User: The target is a DUF892 family protein from Pseudomonadota, and the binder is a 63-residue minibinder.
Target sequence: MEMTMQLSRTVKGQEEIFNLGHTLRPKYRQLLFCIGNGISFGELCSKHPKCVEIESMVNELLQTGFIQSLRNMTSAEPDTSAASAPATAAIAAPAQVAGSLDDAQAYAMEFIATLVGTKSPAYKQMSAVQDIAGFKALLPMCRKVIAAVASPHQAAEMETGALQRLGA
Starting binder: NNSDREQNAEDRAFIAILDRTMELFRRKAAADSSEVVIEVLRMHIAGMQRWRADVAAAIRARQ

Predicted starting complex, target first:
Amino acid sequence: MEMTMQLSRTVKGQEEIFNLGHTLRPKYRQLLFCIGNGISFGELCSKHPKCVEIESMVNELLQTGFIQSLRNMTSAEPDTSAASAPATAAIAAPAQVAGSLDDAQAYAMEFIATLVGTKSPAYKQMSAVQDIAGFKALLPMCRKVIAAVASPHQAAEMETGALQRLGA
Amino acid sequence: NNSDREQNAEDRAFIAILDRTMELFRRKAAADSSEVVIEVLRMHIAGMQRWRADVAAAIRARQ
Repeated sequence: MEMTMQLSRTVKGQEEIFNLGHTLRPKYRQLLFCIGNGISFGELCSKHPKCVEIESMVNELLQTGFIQSLRNMTSAEPDTSAASAPATAAIAAPAQVAGSLDDAQAYAMEFIATLVGTKSPAYKQMSAVQDIAGFKALLPMCRKVIAAVASPHQAAEMETGALQRLGA
Repeated sequence: NNSDREQNAEDRAFIAILDRTMELFRRKAAADSSEVVIEVLRMHIAGMQRWRADVAAAIRARQ
């Protein structure tokens, strides 16, 4: 495993730590927490010098989907290659035709439920949205919440997908 | 004993990480103007405090 490999919790990893957790043994859950929203494998090892099994534990967390490489968080390696070219073209053609508040709201609620928790005020407020204006007004707050407790990448993914479903 | 001492050392190191993370979340909450963001951060801090208490209790039980 490369020492420069950047690691981050996935949606499943956030859920284990903050929402529905208790499926991992305490030692694995603690390591999952320490990985956080970004740490290199080398830095993680340096913080756990006496954990000889750390590479196998990290591999297991990767294999079971609790963590990912930060490069997996970006949809394309060449982010400077007009990253909108393949995804935006697909989004512009099919997704922007059909929008409904219900679809966008359900999408946003799924992200919030998984990354933040259903007990959070962000979830409660998003579930109470009644019109498009309210949805659009609330969406930036939900994005900020996800960025604060999970990651900016996951927050952007939620916002982009919700707006696409709304037909903005 | 030996195993307990190692586990306690690991658990104390983890408590230090929890404390740093809670401090980070407290700073984010202090800097944010959104009432909802602040409340969510505080809820996560409370969860980490409960986790910290559980780990500290486990250390105490092994001493």
No binding measurement stands behind what we discuss: structures and outcomes alike are computed.

Would the glutamate 10 to isoleucine plus methionine 43 to phenylalanine variant hurt the binder's grip on the target?

Expert: Yes, it is predicted to weaken binding greatly, so the starting design remains the parent. In the parent, Glu10 on helix 1 forms a salt bridge with the target's Lys27, and Met43 on helix 2 lies against Lys119 and Ser120. The variant can't be placed reliably on the target. Isoleucine has no charge to offer Lys27, which may contribute, but the two mutations aren't separated.

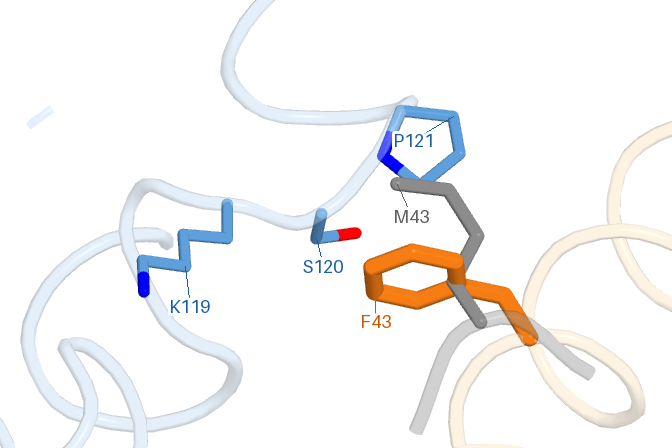
Binder mutation methionine 43 to phenylalanine near target Lys119, Ser120 and Pro121, with the old side chain gray, the new one orange and the target residues blue. The close-ups each come from a single predicted structure, whose polar contacts are dashed; the discussion ignores those that don't recur across predictions.

User: Say we engineered phenylalanine 14 to methionine and phenylalanine 25 to leucine into the binder. Gain, loss, or no real change in binding?

Expert: Loss, and a large one by prediction; the parent stays. Both residues are on helix 1. Phe14 sits against the target's Gln30, Phe33 and Cys34, while Phe25 touches Val149. The model gives no dependable placement for the double mutant. Both mutations remove an aromatic ring, which probably costs contact, though which one matters more is open.

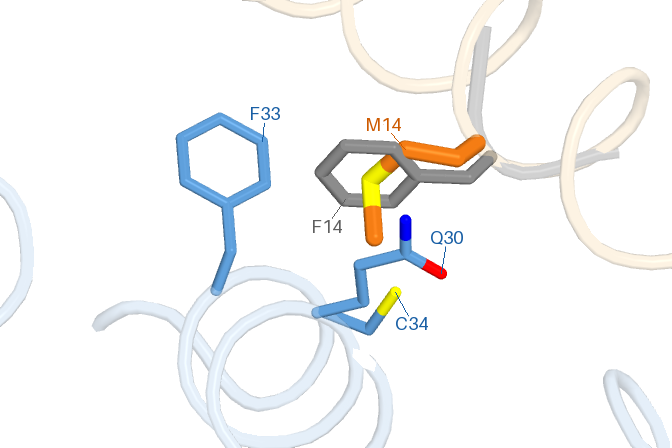
Binder mutation phenylalanine 14 to methionine, laid onto the earlier design's pose, with target Gln30, Phe33 and Cys34.

User: Does threonine 21 to lysine, also on helix 1, impair binding of this binder to the target?

Expert: No; binding is predicted to be left about as it was, and the parent is unchanged. Thr21 touches the target's Phe33, and Lys21 does too. Lysine's long carbon chain can plausibly replace the small threonine contact.

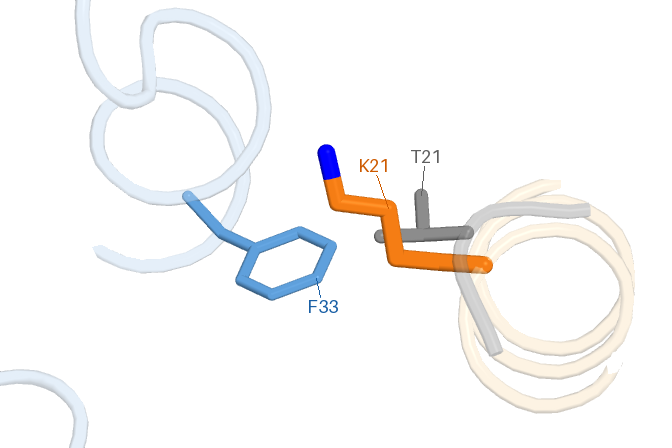
Binder mutation threonine 21 to lysine beside target Phe33.

User: Is the pair phenylalanine 25 to tryptophan and valine 40 to phenylalanine likely to be harmful to binding?

Expert: Yes, likely very harmful, according to the predictions, so the parent holds. Phe25 contacts the target's Val149, and Val40, on helix 2, nestles against Pro121 and Val145. With both side chains enlarged, the modelled complex has no trustworthy arrangement. Excess bulk is a reasonable suspect, but the pair doesn't show at which position.

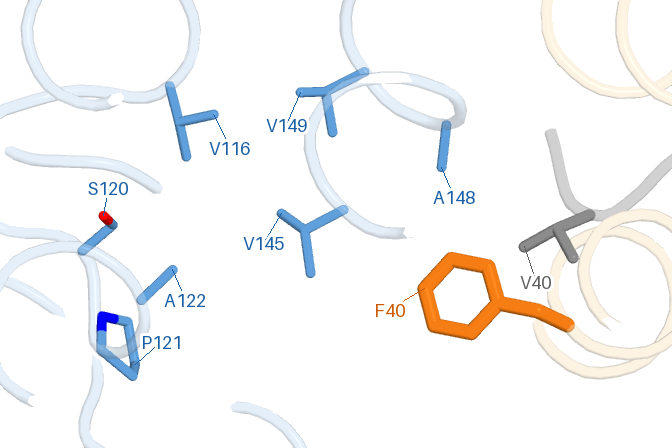
Binder mutation valine 40 to phenylalanine near target Val116, Ser120, Pro121, Ala122, Val145, Ala148 and Val149.

User: Would a design with isoleucine 17 to aspartate, lysine 28 to arginine and arginine 52 to tyrosine hurt the grip on the target?

Expert: No, binding should hold roughly steady in the predictions, and the parent stays. On helix 1, Ile17 loses its contacts with the target's Phe33 and Cys34 when it becomes aspartate. Arg28 keeps the hydrogen bond that Lys28 makes to the backbone of Ala148, as a similar positively charged side chain might. Residue 52, on helix 2, has no steady target contact either way. The Ile17 contact therefore looks dispensable, at least in this combination.

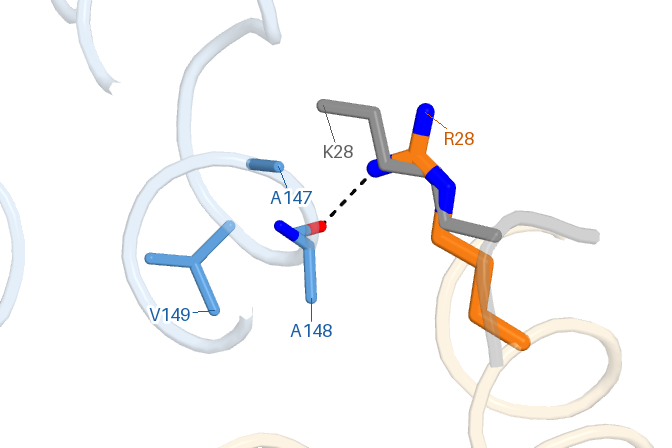
Binder mutation lysine 28 to arginine near target Ala147, Ala148 and Val149.

User: Say we engineered glutamate 10 to tyrosine into the binder, alone. Gain, loss, or no real change?

Expert: Gain, and a large one by prediction; this design becomes the parent. Glu10's salt bridge with the target's Lys27 disappears. In its place, Tyr10 hydrogen-bonds to the backbone of Lys27 and lies against Lys27, Gln30, His48 and Cys51. A likely reason is that the large aromatic side chain reaches more of this surface than the charge did.

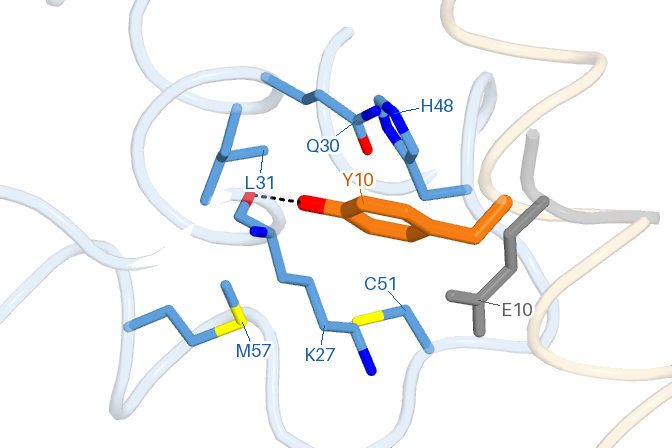
Binder mutation glutamate 10 to tyrosine near target Lys27, Gln30, Leu31, His48, Cys51 and Met57.

User: Does combining phenylalanine 25 to tyrosine, arginine 50 to lysine and valine 55 to isoleucine impair binding to the target?

Expert: Yes, binding is predicted to be badly impaired, so the Tyr10 design remains the parent. The contacts don't explain it. Tyr25 still touches the target's Val149 and adds a hydrogen bond to its backbone. On helix 2, residue 50 has no steady contact before or after, and residue 55 only grazes Gln30 in both designs.

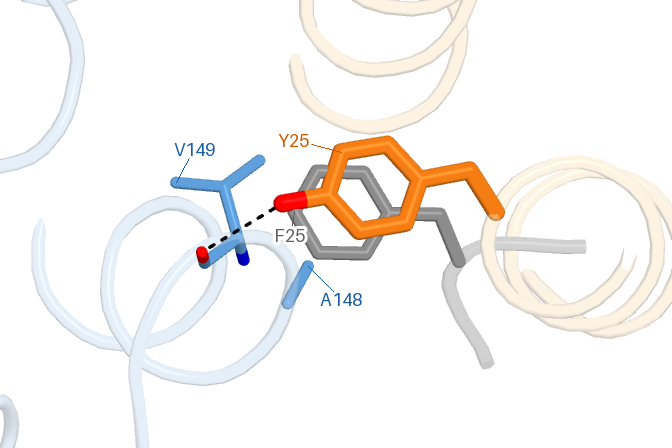
Binder mutation phenylalanine 25 to tyrosine near target Ala148 and Val149.

User: Is phenylalanine 14 to leucine with glutamate 39 to asparagine likely to be harmful to binding?

Expert: Yes, likely very harmful in the predictions; the parent doesn't change. Phe14 lies against the target's Gln30 and Phe33, and Glu39, on helix 2, rests on Pro121. The double mutant has no credible modelled placement. Leucine is greasy but lacks the ring that faces Phe33, which may matter; asparagine's share is unknown.

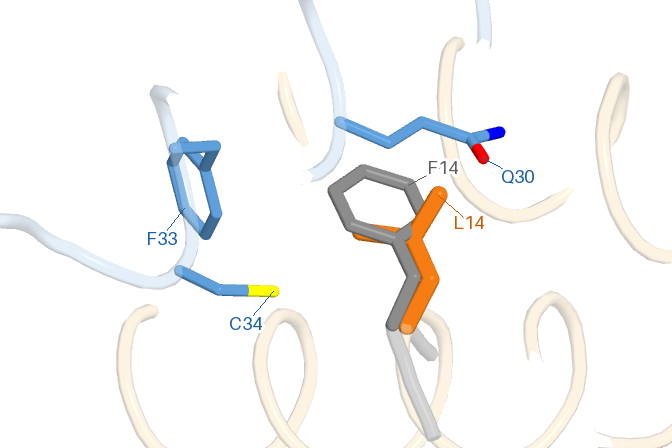
Binder mutation phenylalanine 14 to leucine, laid onto the earlier design's pose, with target Gln30, Phe33 and Cys34.

User: Would tyrosine 10 to phenylalanine, aspartate 11 to valine and phenylalanine 14 to leucine together hurt the binder's grip?

Expert: Yes, they are predicted to weaken it severely, and the parent stays. All three sit on helix 1. Phe10 lacks the hydroxyl that lets Tyr10 hydrogen-bond to the backbone of the target's Lys27. Asp11 only brushes Gln30 in this parent, and Phe14 touches Gln30 and Phe33. The variant's position on the target is unresolved, so the loss can't be divided among the three.

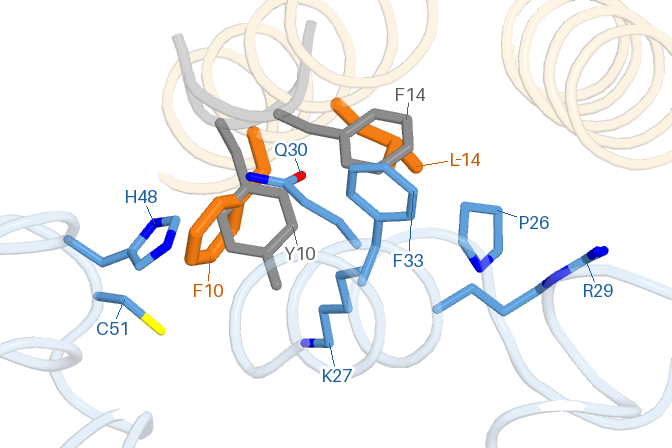
Binder mutations tyrosine 10 to phenylalanine and phenylalanine 14 to leucine near target Pro26, Lys27, Arg29, Gln30, Phe33, His48 and Cys51.

User: Say we engineered phenylalanine 14 to methionine and valine 55 to tyrosine into the parent. Gain, loss, or no real change?

Expert: A large loss, by prediction, with no change of parent. Phe14 again gives up its ring beside the target's Gln30 and Phe33, while the slight touch of Val55 on Gln30 is replaced by a much bulkier side chain. The model can't settle on a pose. Either change could be responsible.

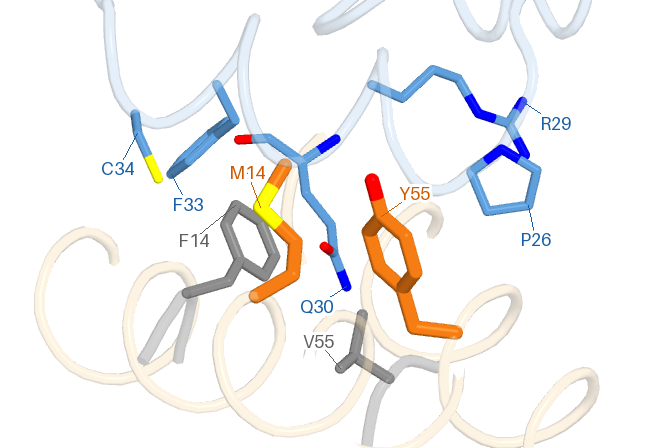
Binder mutations phenylalanine 14 to methionine and valine 55 to tyrosine near target Pro26, Arg29, Gln30, Phe33 and Cys34.

User: Does the set phenylalanine 25 to tyrosine, tryptophan 51 to leucine and alanine 57 to glutamate impair binding?

Expert: No, it is predicted to improve binding plainly, and this design is the new parent. Tyr25 keeps its contact with the target's Val149 and adds a hydrogen bond to that residue's backbone. Leu51, on helix 2, gives up Ile17 but keeps Arg29, Gln30 and Phe33. Glu57 has no steady contact. Elsewhere, His44 gains a hydrogen bond to Gln14, and Asp54 now touches Pro26, while Tyr10 loses its contacts with Lys27 and Gln30. The smaller leucine may ease the fit, but the gain belongs to the set.

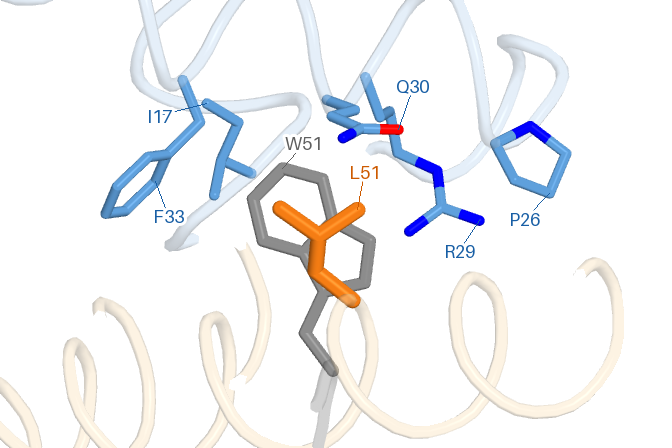
Binder mutation tryptophan 51 to leucine near target Ile17, Pro26, Arg29, Gln30 and Phe33.

User: Is aspartate 11 to tyrosine, valine 36 to tryptophan and glycine 47 to tyrosine likely to be harmful?

Expert: Yes, likely very harmful in the predictions; the parent remains. Asp11 hydrogen-bonds to the target's Gln30. On helix 2, Val36 fits against Pro121, Ala122 and Met141, and Gly47 skims Ile17 and Phe18. Three large aromatics replace three smaller residues, and no pose can be trusted. Crowding is a fair inference, though not assignable to one site.

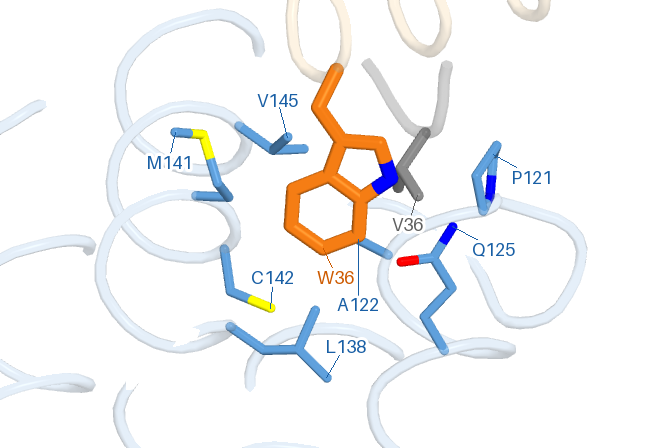
Binder mutation valine 36 to tryptophan near target Pro121, Ala122, Gln125, Leu138, Met141, Cys142 and Val145.

User: Would aspartate 32 to glutamate, in the loop, plus alanine 58 to glutamate, on helix 2, hurt the binder's grip?

Expert: No, the pair is predicted to improve it plainly, and it becomes the parent. Glu32 keeps the salt bridge that Asp32 makes with the target's Lys144, as both are acids. Glu58 gains contact with Pro26, where Ala58 had none, and Leu41 now touches Ala148. The new reach of residue 58 may help, but the mutations aren't tested apart.

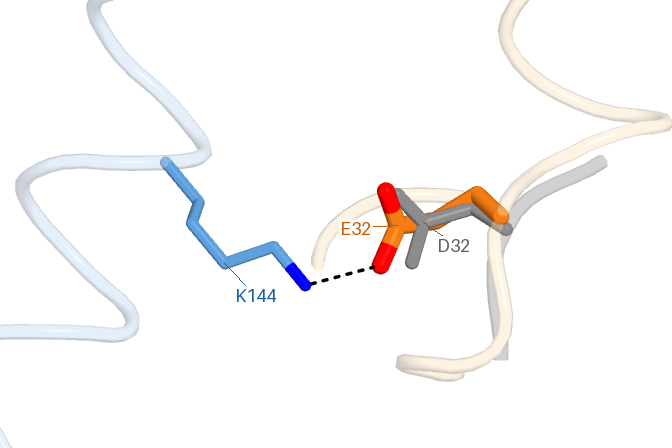
Binder mutation aspartate 32 to glutamate beside target Lys144.

User: Say we engineered tyrosine 10 to arginine, glutamate 39 to arginine and glutamate 58 to glutamine. Gain, loss, or no real change?

Expert: Loss, and a large one by prediction, so the parent stays. Tyr10 touches the target's His48 and Pro49; Arg10 has no steady contact. Arg39 still rests on Pro121 and Gln58 on Pro26, but Ser3 loses its hydrogen bond to Lys50. Arginine at 10 puts positive charge near target lysines, a plausible handicap, though the other two mutations also reduce negative charge.

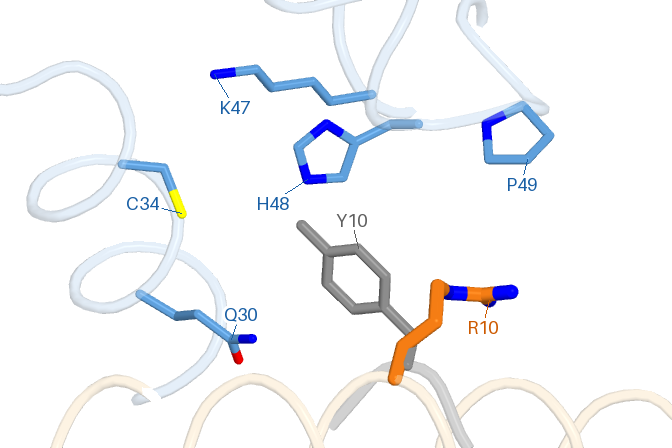
Binder mutation tyrosine 10 to arginine near target Gln30, Cys34, Lys47, His48 and Pro49.

User: Does combining phenylalanine 14 to tryptophan, methionine 48 to arginine and aspartate 54 to asparagine impair binding?

Expert: Yes, binding is predicted to be severely impaired, and the parent is kept. The whole pose shifts. Trp14 leaves the target's Gln30, Phe33 and Cys34 for Pro26; on helix 2, Arg48 swaps Phe33 for a faint touch on Asn19, and Asn54 loses both Pro26 and the salt bridge with Arg29. New contacts from Lys28 to Ala148 and His44 to the backbone of Val116 don't appear to compensate. No single mutation can be blamed.

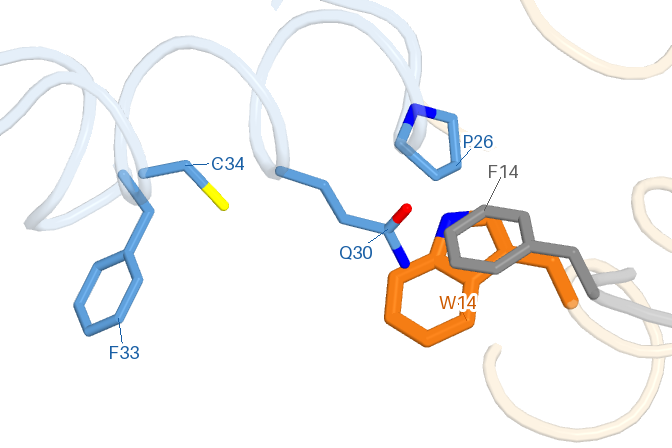
Binder mutation phenylalanine 14 to tryptophan near target Pro26, Gln30, Phe33 and Cys34.

User: Is aspartate 54 to glutamate, on its own, likely to be harmful to binding?

Expert: Yes, likely harmful by prediction, to a plain rather than drastic degree; the parent stays. Glu54 still touches the target's Pro26 and keeps the salt bridge with Arg29, so the contacts don't account for the drop. The longer side chain may simply suit the site less well.

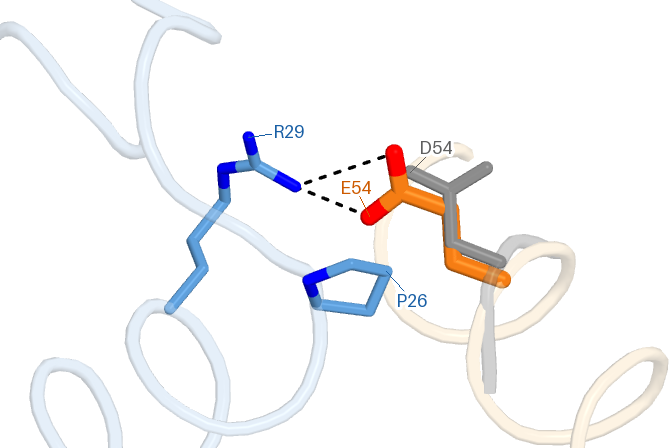
Binder mutation aspartate 54 to glutamate near target Pro26 and Arg29.

User: Would serine 3 to lysine, tyrosine 25 to leucine and glycine 47 to serine hurt the binder's grip?

Expert: Yes, they are predicted to weaken it greatly, leaving the parent in place. On helix 1, Ser3 hydrogen-bonds to the target's Lys50, whereas Lys3 only skims it, perhaps because like charges repel. Leu25 loses Tyr25's hydrogen bond and contact with Val149. Ser47 actually gains a hydrogen bond to the backbone of Ile17 and contact with Phe18, yet the set still fares badly.

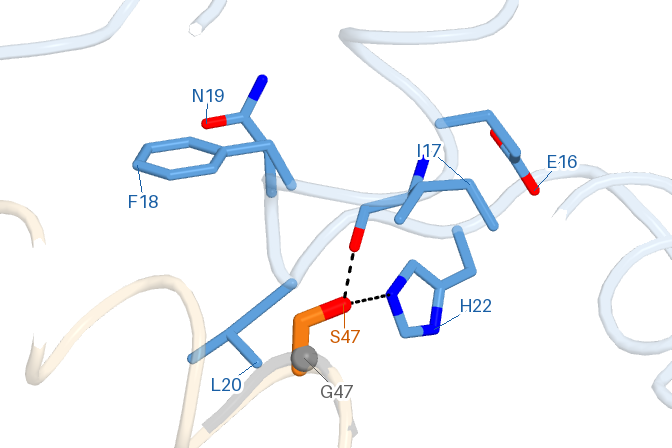
Binder mutation glycine 47 to serine near target Glu16, Ile17, Phe18, Asn19, Leu20 and His22.

User: Say we engineered aspartate 54 to asparagine alone. Gain, loss, or no real change?

Expert: Loss, and a large one by prediction; the parent stands. Asn54 still touches the target's Pro26 but no longer pairs with Arg29. Asparagine is uncharged, so losing the salt bridge is the likely reason, and here no other mutation clouds the comparison.

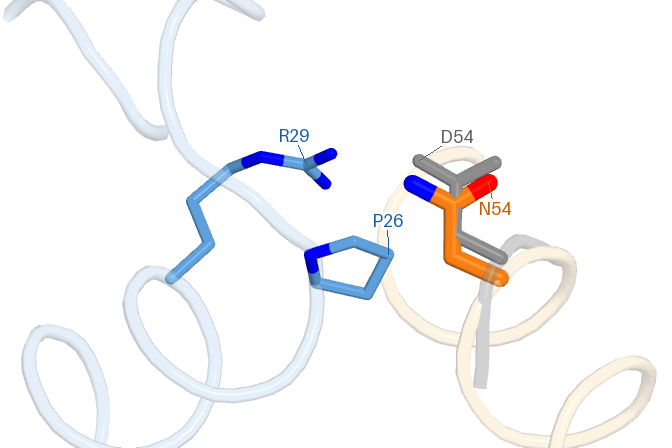
Binder mutation aspartate 54 to asparagine near target Pro26 and Arg29.

User: Which design ends up best, and what does this target want from a binder?

Expert: The best is the last parent, predicted to bind far better than the starting design. It carries tyrosine at 10 and 25, glutamate at 32, 57 and 58, and leucine at 51.
Final binder: NNSDREQNAYDRAFIAILDRTMELYRRKAAAESSEVVIEVLRMHIAGMQRLRADVAEEIRARQ

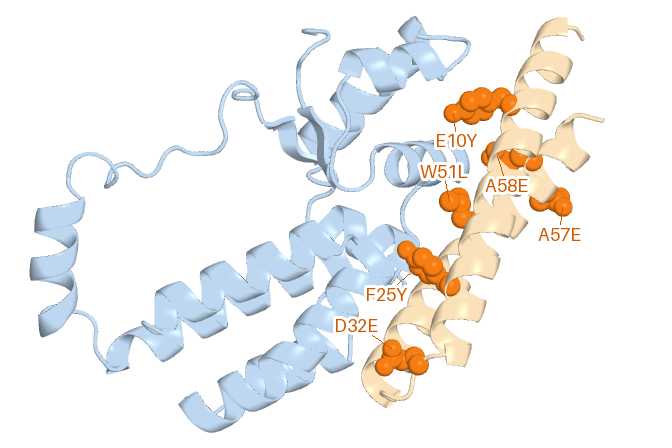
The whole final complex, target pale blue and binder pale orange, with side chains that differ from the start as orange spheres.

User: And the lessons, position by position?

Expert: The clearest come from mutations tested alone. At 10, near Lys27, His48 and Pro49 of the target, the predictions favor tyrosine over glutamate. At 54, they favor aspartate facing Arg29: glutamate is worse, and uncharged asparagine much worse.

Other lessons are less certain because mutations came together. Position 14 appears to want phenylalanine against Gln30 and Phe33, since every design with methionine, leucine or tryptophan there fares far worse. Position 25 seems to suit tyrosine beside Val149; it appears in one losing set and one winning set, while leucine and tryptophan appear only in losing ones. Leucine works at 51 within a winning set, and an acid at 32 keeps the salt bridge with Lys144.

Along helix 2, Val36 and Val40 offer compact, greasy contacts around Pro121, and the designs that enlarge them do poorly. Positions 17 and 21 look more forgiving, and Lys28 can apparently become arginine.

So the predictions favor a fitted aromatic and greasy core, edged with acids where the target shows Arg29 and Lys144. They advise against neutralizing Asp54, and more tentatively against trimming Phe14, crowding the valines, or placing positive charge at 3 or 10, near the target's lysines.